Changes to a nanobody against a DUF4296 domain-containing protein

The target is a DUF4296 domain-containing protein from Ignavibacteriota.

Target sequence: MKPARKISLVFILLFIFNFCSDKYEVEKNRLAHTYVDLLVVEDLYKDTDSLLNKRAKVFEKYSLTEELYDSAYKRMTFNIEEWDNFFELANTYLDSLKAIEKESEQKKR

Starting nanobody, numbered sequentially: QVQLQESGGGSVQAGGSLKLSCAASGRTFSKIDLGWFRQAPGQDREFVATIFTDGEANYADSVKGRFTISRDNAKNTGYLQMNSLKPEDTAVYYCAAWRMGHGPRFSELGYWGQGTQVTVSS

Structure prediction before any mutation:
Amino acid sequence: MKPARKISLVFILLFIFNFCSDKYEVEKNRLAHTYVDLLVVEDLYKDTDSLLNKRAKVFEKYSLTEELYDSAYKRMTFNIEEWDNFFELANTYLDSLKAIEKESEQKKR
Amino acid sequence: QVQLQESGGGSVQAGGSLKLSCAASGRTFSKIDLGWFRQAPGQDREFVATIFTDGEANYADSVKGRFTISRDNAKNTGYLQMNSLKPEDTAVYYCAAWRMGHGPRFSELGYWGQGTQVTVSS
């Protein structure tokens, strides 16, 4: 087993820079999609015994814990630009889900 | 769909207090996060406070310790208690709430009230 504590600072900075840029974009989009999926699950399974399990499946889908999600969601409210961008992403995703559902209903006839 | 109506604004001298109310429609109030934002003349709208469905609250640093956000789910109403008011707190205060399904794509926030004026004079 290797002790990786001596990784070069230059290598770490380059890695962190690229990783943070990609992760920031995915993390914000992932957060918004998690939010929408949770609202959908809450609406569909309200007052059922399945609700807790369906919520857990959403967190699993996005590789989040409920604690991490909740912290990230609450933290974004401090900055109105991030808050606004978050809801723009969430609304776009919700619209895509509605479009898919409408198309599926038309094909079923 | 949520409709919001603010009240409780007015004029006070520095050091005074005001309590804002935000009345929301619907039986789903317990499932909405609720926030207060403010806009002074010539400035962008800024965050003041949020209260989440679990009762946790967040505050802007500029109001922390002076303002208290709360909610009464039985009355479908949120509140912002503003103490030790300063002239720089002068602004139009907006209640906002967010829930899926009805915001335009380019909306800055989900649902907004019409705003209530708070004026703090020296």

All structures and binding outcomes here are computed predictions, not experimental measurements.

Trial 1. Changing the binder's aspartate 33 to isoleucine, tryptophan 98 to phenylalanine, glutamate 108 to methionine and glycine 110 to phenylalanine is predicted to be severely damaging. No reliable pose emerges. Asp33 and Trp98 originally hydrogen-bond to target Tyr73, which neither replacement side chain can do, a possible cause. The starting design remains the baseline.

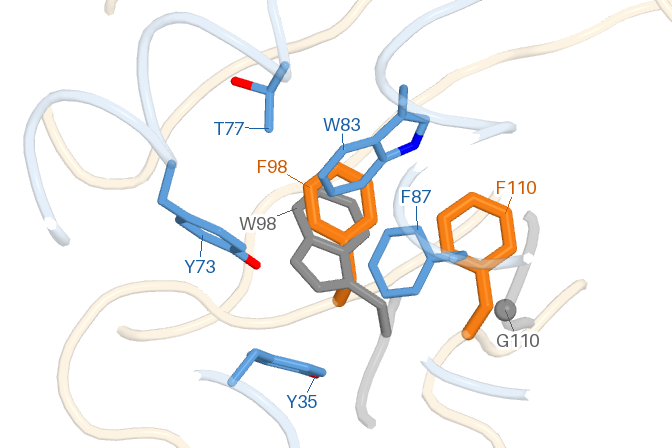
Tryptophan 98 and glycine 110 to phenylalanine near target Tyr73, Trp83 and Phe87, with old side chains gray, new ones orange and target residues blue. Dashes in these pictures mark polar contacts in a single prediction; the text follows the consensus of the predictions, so the two can differ.

Trial 2. With threonine 50 to isoleucine in CDR2 and glycine 103 to methionine in CDR3, the nanobody is predicted to bind more weakly. Ile50 packs against target Thr77 and Trp83, and Met103 against target Leu39 and Leu94, but binder Met100 loses Leu39. The new packing may displace the old.

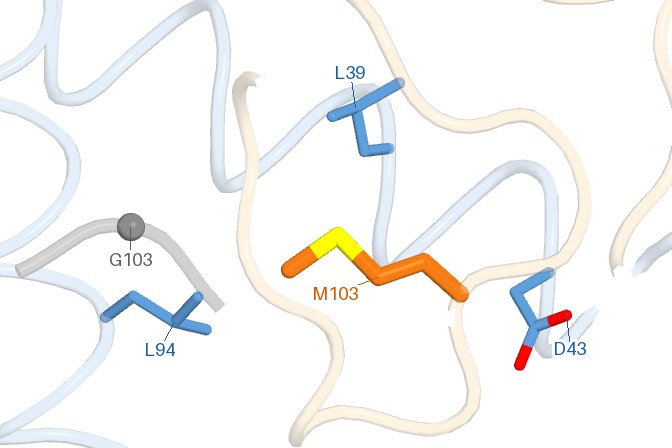
Glycine 103 to methionine near target Leu39 and Leu94, with the old binder overlaid on the new pose.

Trial 3. Aspartate 33 to glutamate, threonine 50 to serine, aspartate 54 to asparagine and tryptophan 98 to tyrosine are together predicted to be highly damaging. The pose becomes uncertain. Although individually conservative, these changes alter both hydrogen-bond partners of target Tyr73 and remove the charge that pairs binder Asp54 with target Lys74.

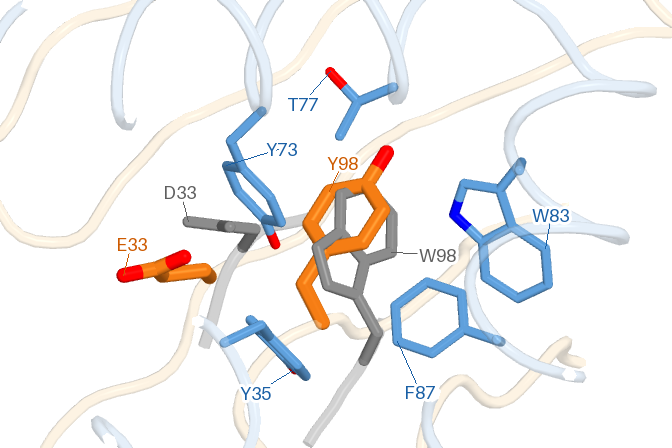
Tryptophan 98 to tyrosine and aspartate 33 to glutamate, with target Tyr73, Trp83 and Phe87.

Trial 4. A variant combining phenylalanine 52 to tyrosine, asparagine 58 to valine, proline 104 to alanine and serine 107 to alanine is predicted to bind more weakly. In the baseline's CDR2, Phe52 lies against target Tyr73, Lys74 and Thr77, and Asn58 against target Phe78. Without a dependable new pose, the cause stays open.

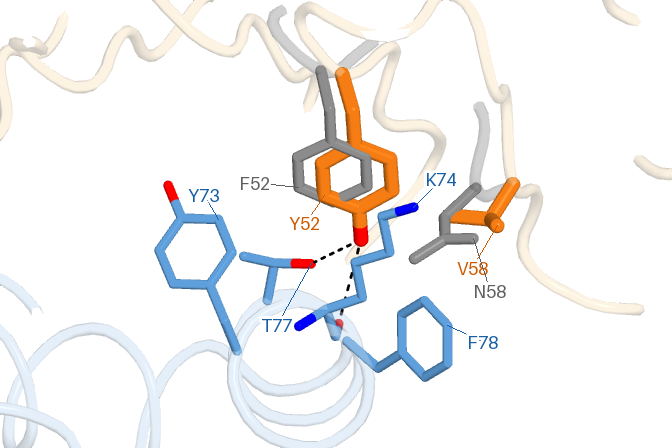
Phenylalanine 52 to tyrosine and asparagine 58 to valine, with target Tyr73, Lys74, Thr77 and Phe78.

Trial 5. Phenylalanine 52 to glutamate with leucine 109 to methionine is predicted to be very damaging. The model cannot place this binder reliably. Since its Leu109 has no stable target contact beforehand, suspicion falls on exchanging the well-packed Phe52 ring for a carboxylate that is costly to bury.

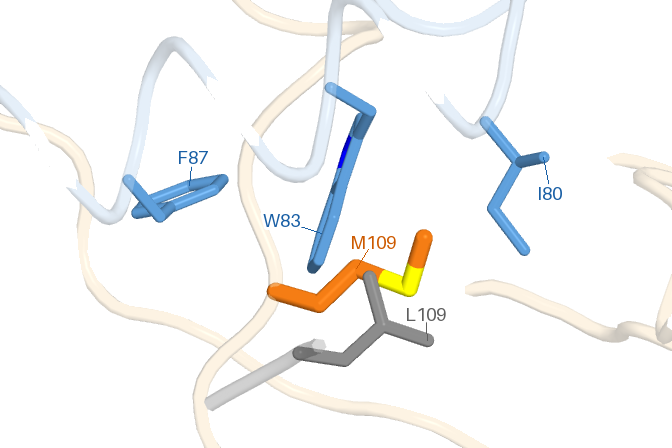
Leucine 109 to methionine, overlaid on the earlier pose, with target Ile80, Trp83 and Phe87.

Trial 6. Changing tryptophan 98 to tyrosine and leucine 109 to phenylalanine, both in CDR3, is predicted to be damaging. Tyr98 retains packing on target Trp83 and Phe87, and Phe109 also reaches Phe87. However, the hydrogen bond to target Tyr73 gives way to a backbone bond with target Tyr35, perhaps a poor exchange.

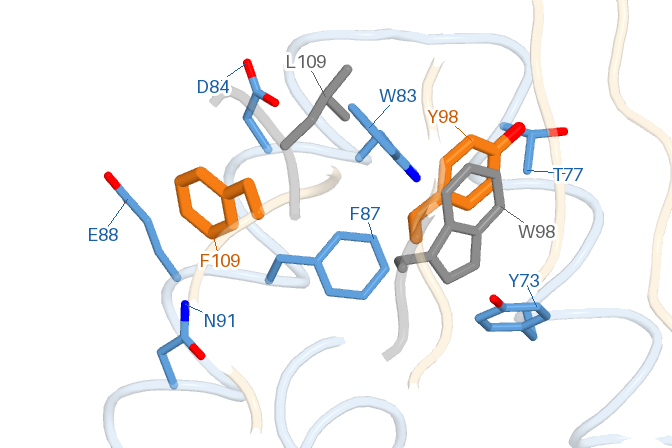
Leucine 109 to phenylalanine and tryptophan 98 to tyrosine, with target Tyr73, Trp83 and Phe87.

Trial 7. Glutamate 56 to aspartate with arginine 99 to proline is predicted to be advantageous. In CDR2, the shorter Asp56 keeps the salt bridge to target Lys74 without approaching the like charge of target Asp70. Pro99 makes a backbone hydrogen bond to target Tyr35, which Arg99 only grazes, and may stiffen CDR3. Either could explain the gain, and both enter the baseline.

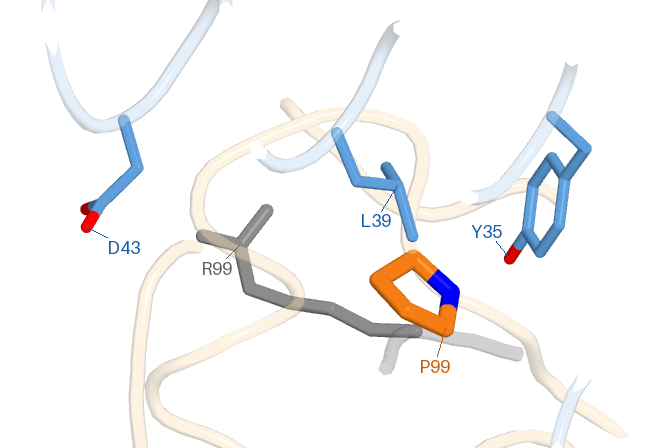
Arginine 99 to proline, with target Tyr35, Leu39 and Asp43.

Trial 8. After changing aspartate 54 to tryptophan and tyrosine 59 to serine, the nanobody is predicted to bind much more weakly. No trustworthy pose remains. Binder Tyr59 only brushes target Phe78, so replacing Asp54's salt bridge to target Lys74 with a bulky neutral ring is a plausible cause.

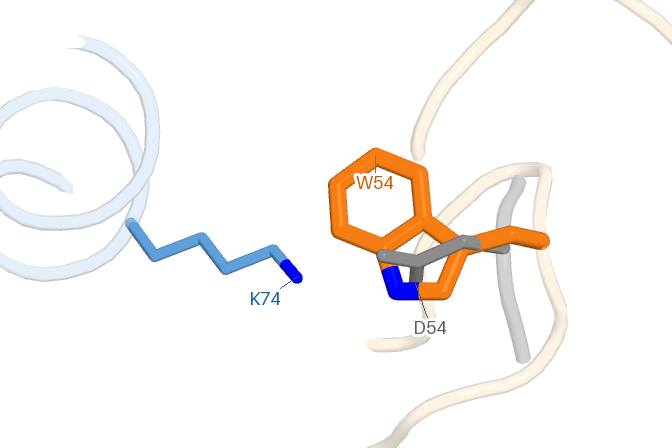
Aspartate 54 to tryptophan, overlaid on the earlier pose, with target Lys74.

Trial 9. Methionine 100 to tryptophan, alone, is predicted to be damaging. Met100 packs on target Tyr73, whereas Trp100 merely skims target Leu39. Binder Pro104 and Arg105 also lose target Asp43, suggesting that the rigid indole fits poorly and shifts CDR3.

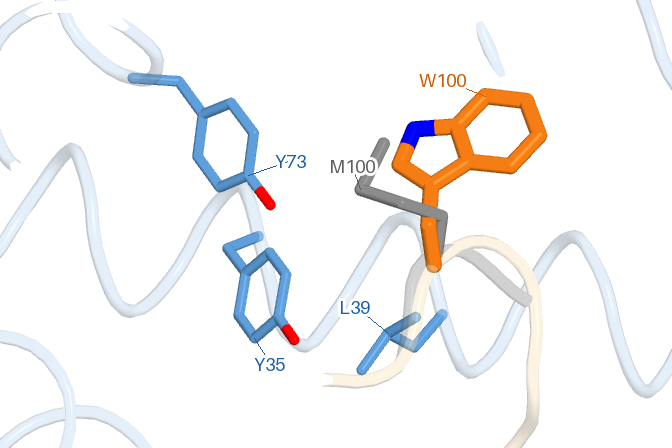
Methionine 100 to tryptophan, with target Tyr35, Leu39 and Tyr73.

Trial 10. The combination of threonine 50 to histidine, tryptophan 98 to leucine, methionine 100 to valine and arginine 105 to histidine is predicted to bind more weakly. His50 gains packing on target Thr77 and Trp83. Leu98 preserves the tryptophan's packing but cannot hydrogen-bond to target Tyr73, Val100 hardly reaches that ring, and His105 loses the salt bridge to target Asp43. A looser hold on Tyr73 may contribute.

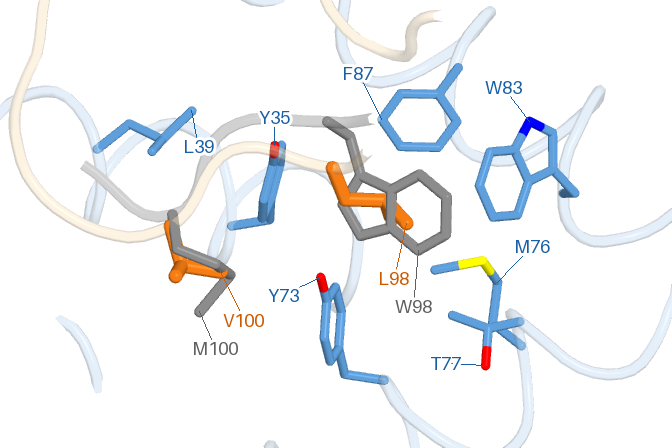
Tryptophan 98 to leucine and methionine 100 to valine, with target Tyr73, Trp83 and Phe87.

Trial 11. Changing alanine 96 and glycine 110 both to phenylalanine is predicted to be damaging. Both rings pack on target Trp83, previously only grazed from these positions, and Phe110 also meets target Phe87. Meanwhile, the binder's framework Phe37 loses target Ile80 and Trp83, so two added rings may crowd this patch.

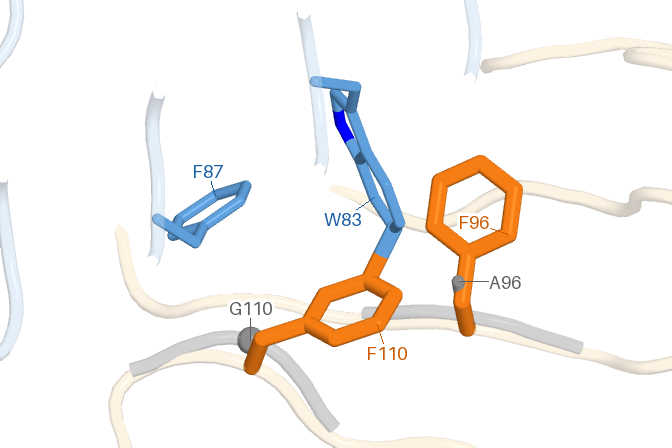
Glycine 110 and alanine 96 to phenylalanine, with target Trp83 and Phe87.

Trial 12. With glycine 110 to valine alone, the nanobody is predicted to bind more tightly. Val110 packs against target Trp83 and Phe87, apparently filling space that glycine leaves empty while sparing binder Phe37's contacts. Binder Asn58 also gains a hydrogen bond to target Thr77. The valine joins the baseline.

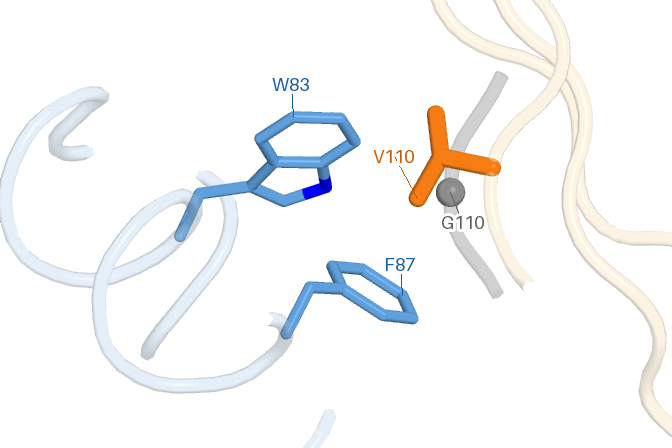
Glycine 110 to valine, with target Trp83 and Phe87.

Trial 13. Asparagine 58 to serine, proline 104 to lysine, phenylalanine 106 to glycine and serine 107 to arginine are jointly predicted to be damaging. Ser58 still touches target Phe78 but loses the hydrogen bonds to target Thr77 and the Lys74 backbone. Gly106 gives up packing on target Leu39 and a backbone bond to target Lys98. The new basic side chains find no firm partner to offset these losses.

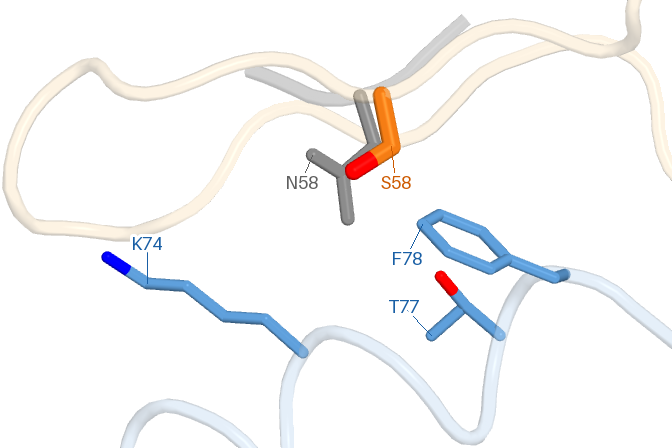
Asparagine 58 to serine, with target Lys74, Thr77 and Phe78.

Trial 14. Changing methionine 100 to arginine, glycine 101 to glutamate, histidine 102 to glycine and glutamate 108 to lysine is predicted to be advantageous. Arg100 loses target Tyr35 but keeps the packing on target Tyr73 and adds a salt bridge to target Asp70, despite the nearby positive Lys74. Gly102 trades histidine's contacts with target Lys46 for a backbone hydrogen bond to target Glu42. Glu101 and Lys108 scarcely engage the target. The salt bridge is an attractive but unisolated explanation, and all four changes enter the baseline.

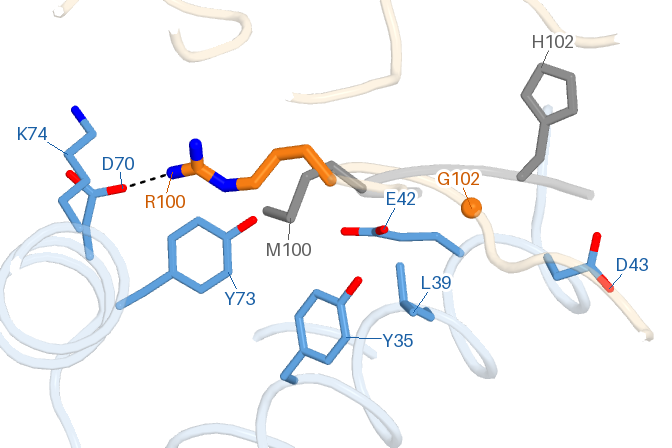
Methionine 100 to arginine and histidine 102 to glycine, with target Glu42, Asp70, Tyr73 and Lys74.

Trial 15. A variant with phenylalanine 52 to glutamate, asparagine 58 to tyrosine, serine 107 to threonine and leucine 109 to tyrosine is predicted to bind far more weakly. Glu52 retains target Lys74 but loses Tyr73 and Thr77, and Tyr58 drops the hydrogen bond to Thr77. Tyr109 extends its packing to target Val36 and Leu39 but loses a backbone bond to target Asn91. As in trial 5, removing the Phe52 ring is a likely contributor.

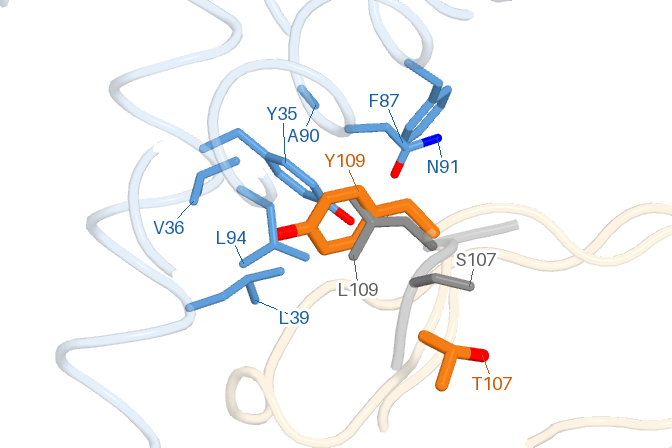
Leucine 109 to tyrosine and serine 107 to threonine, with target Tyr35, Leu39, Phe87 and Asn91.

Trial 16. Glycine 103 to glutamate is predicted to be tolerated, with no clear gain. Both residues make only glancing contact with target Leu39 and Asp43, which may explain why the added charge matters little. The baseline keeps glycine.

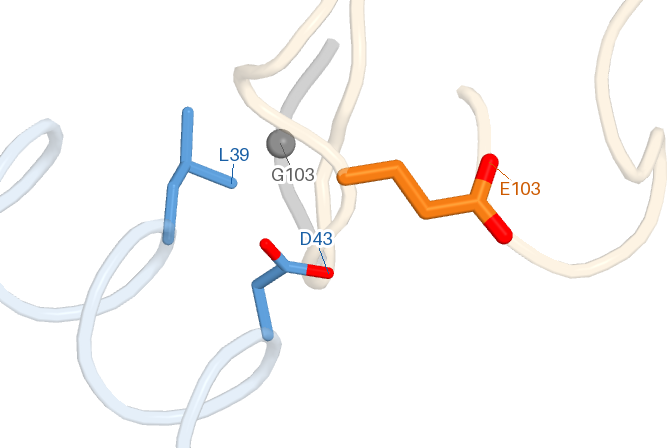
Glycine 103 to glutamate, with target Leu39 and Asp43.

Trial 17. Arginine 105 to serine is predicted to leave binding essentially unchanged. The salt bridge to target Asp43 disappears, while the binder's framework Arg45 gains one with target Asp84. The lost pair may be dispensable or compensated. The baseline keeps arginine.

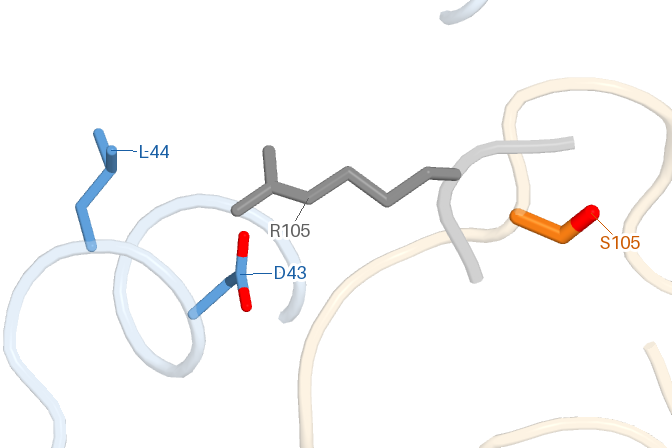
Arginine 105 to serine, with target Asp43 and Leu44.

The best design is that of trial 14, which also carries the changes from trials 7 and 12. It has a confidently modelled interface and is predicted to bind much more tightly than the start.

Final sequence: QVQLQESGGGSVQAGGSLKLSCAASGRTFSKIDLGWFRQAPGQDREFVATIFTDGDANYADSVKGRFTISRDNAKNTGYLQMNSLKPEDTAVYYCAAWPREGGPRFSKLVYWGQGTQVTVSS

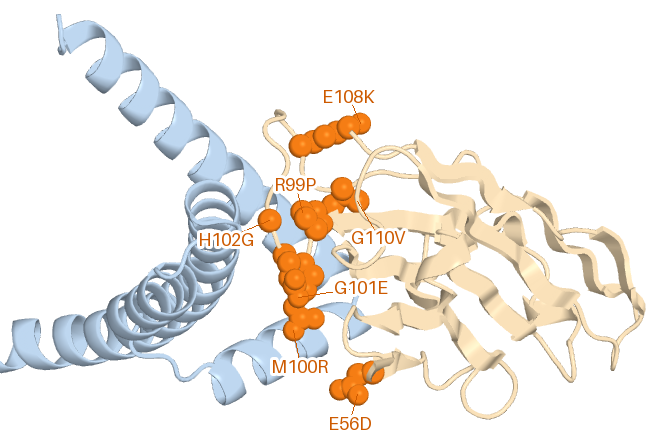
The final complex, with the target pale blue, the binder pale orange and side chains differing from the start as orange spheres.

The predictions favor a binder that surrounds target Tyr73, with hydrogen bonds from Asp33 and Trp98 and packing from Phe52. The neighboring charges suit complementary partners: binder Asp54 and Asp56 for target Lys74, and a long, flexible Arg100 for target Asp70. Binder Asn58 supplies an amide for target Thr77 and the Lys74 backbone.

The target's hydrophobic patch of Phe78, Ile80, Trp83 and Phe87 is covered by the binder's framework Phe37, Phe47 and Trp112, together with Trp98, Leu109 and a compact valine at 110. Backbone hydrogen bonds from binder Pro99, Gly102, Phe106 and Leu109 reach target Tyr35, Glu42, Lys98 and Asn91, respectively.

The predictions disfavor tryptophan at binder position 100 and, judging only from combined changes, replacing Trp98, putting glutamate at 52, neutralizing Asp54 or adding rings at both 96 and 110. Binder positions 103 and 105 accept glutamate and serine, respectively. Added bulk appears useful where it fills a gap without dislodging the contacts that hold the pose.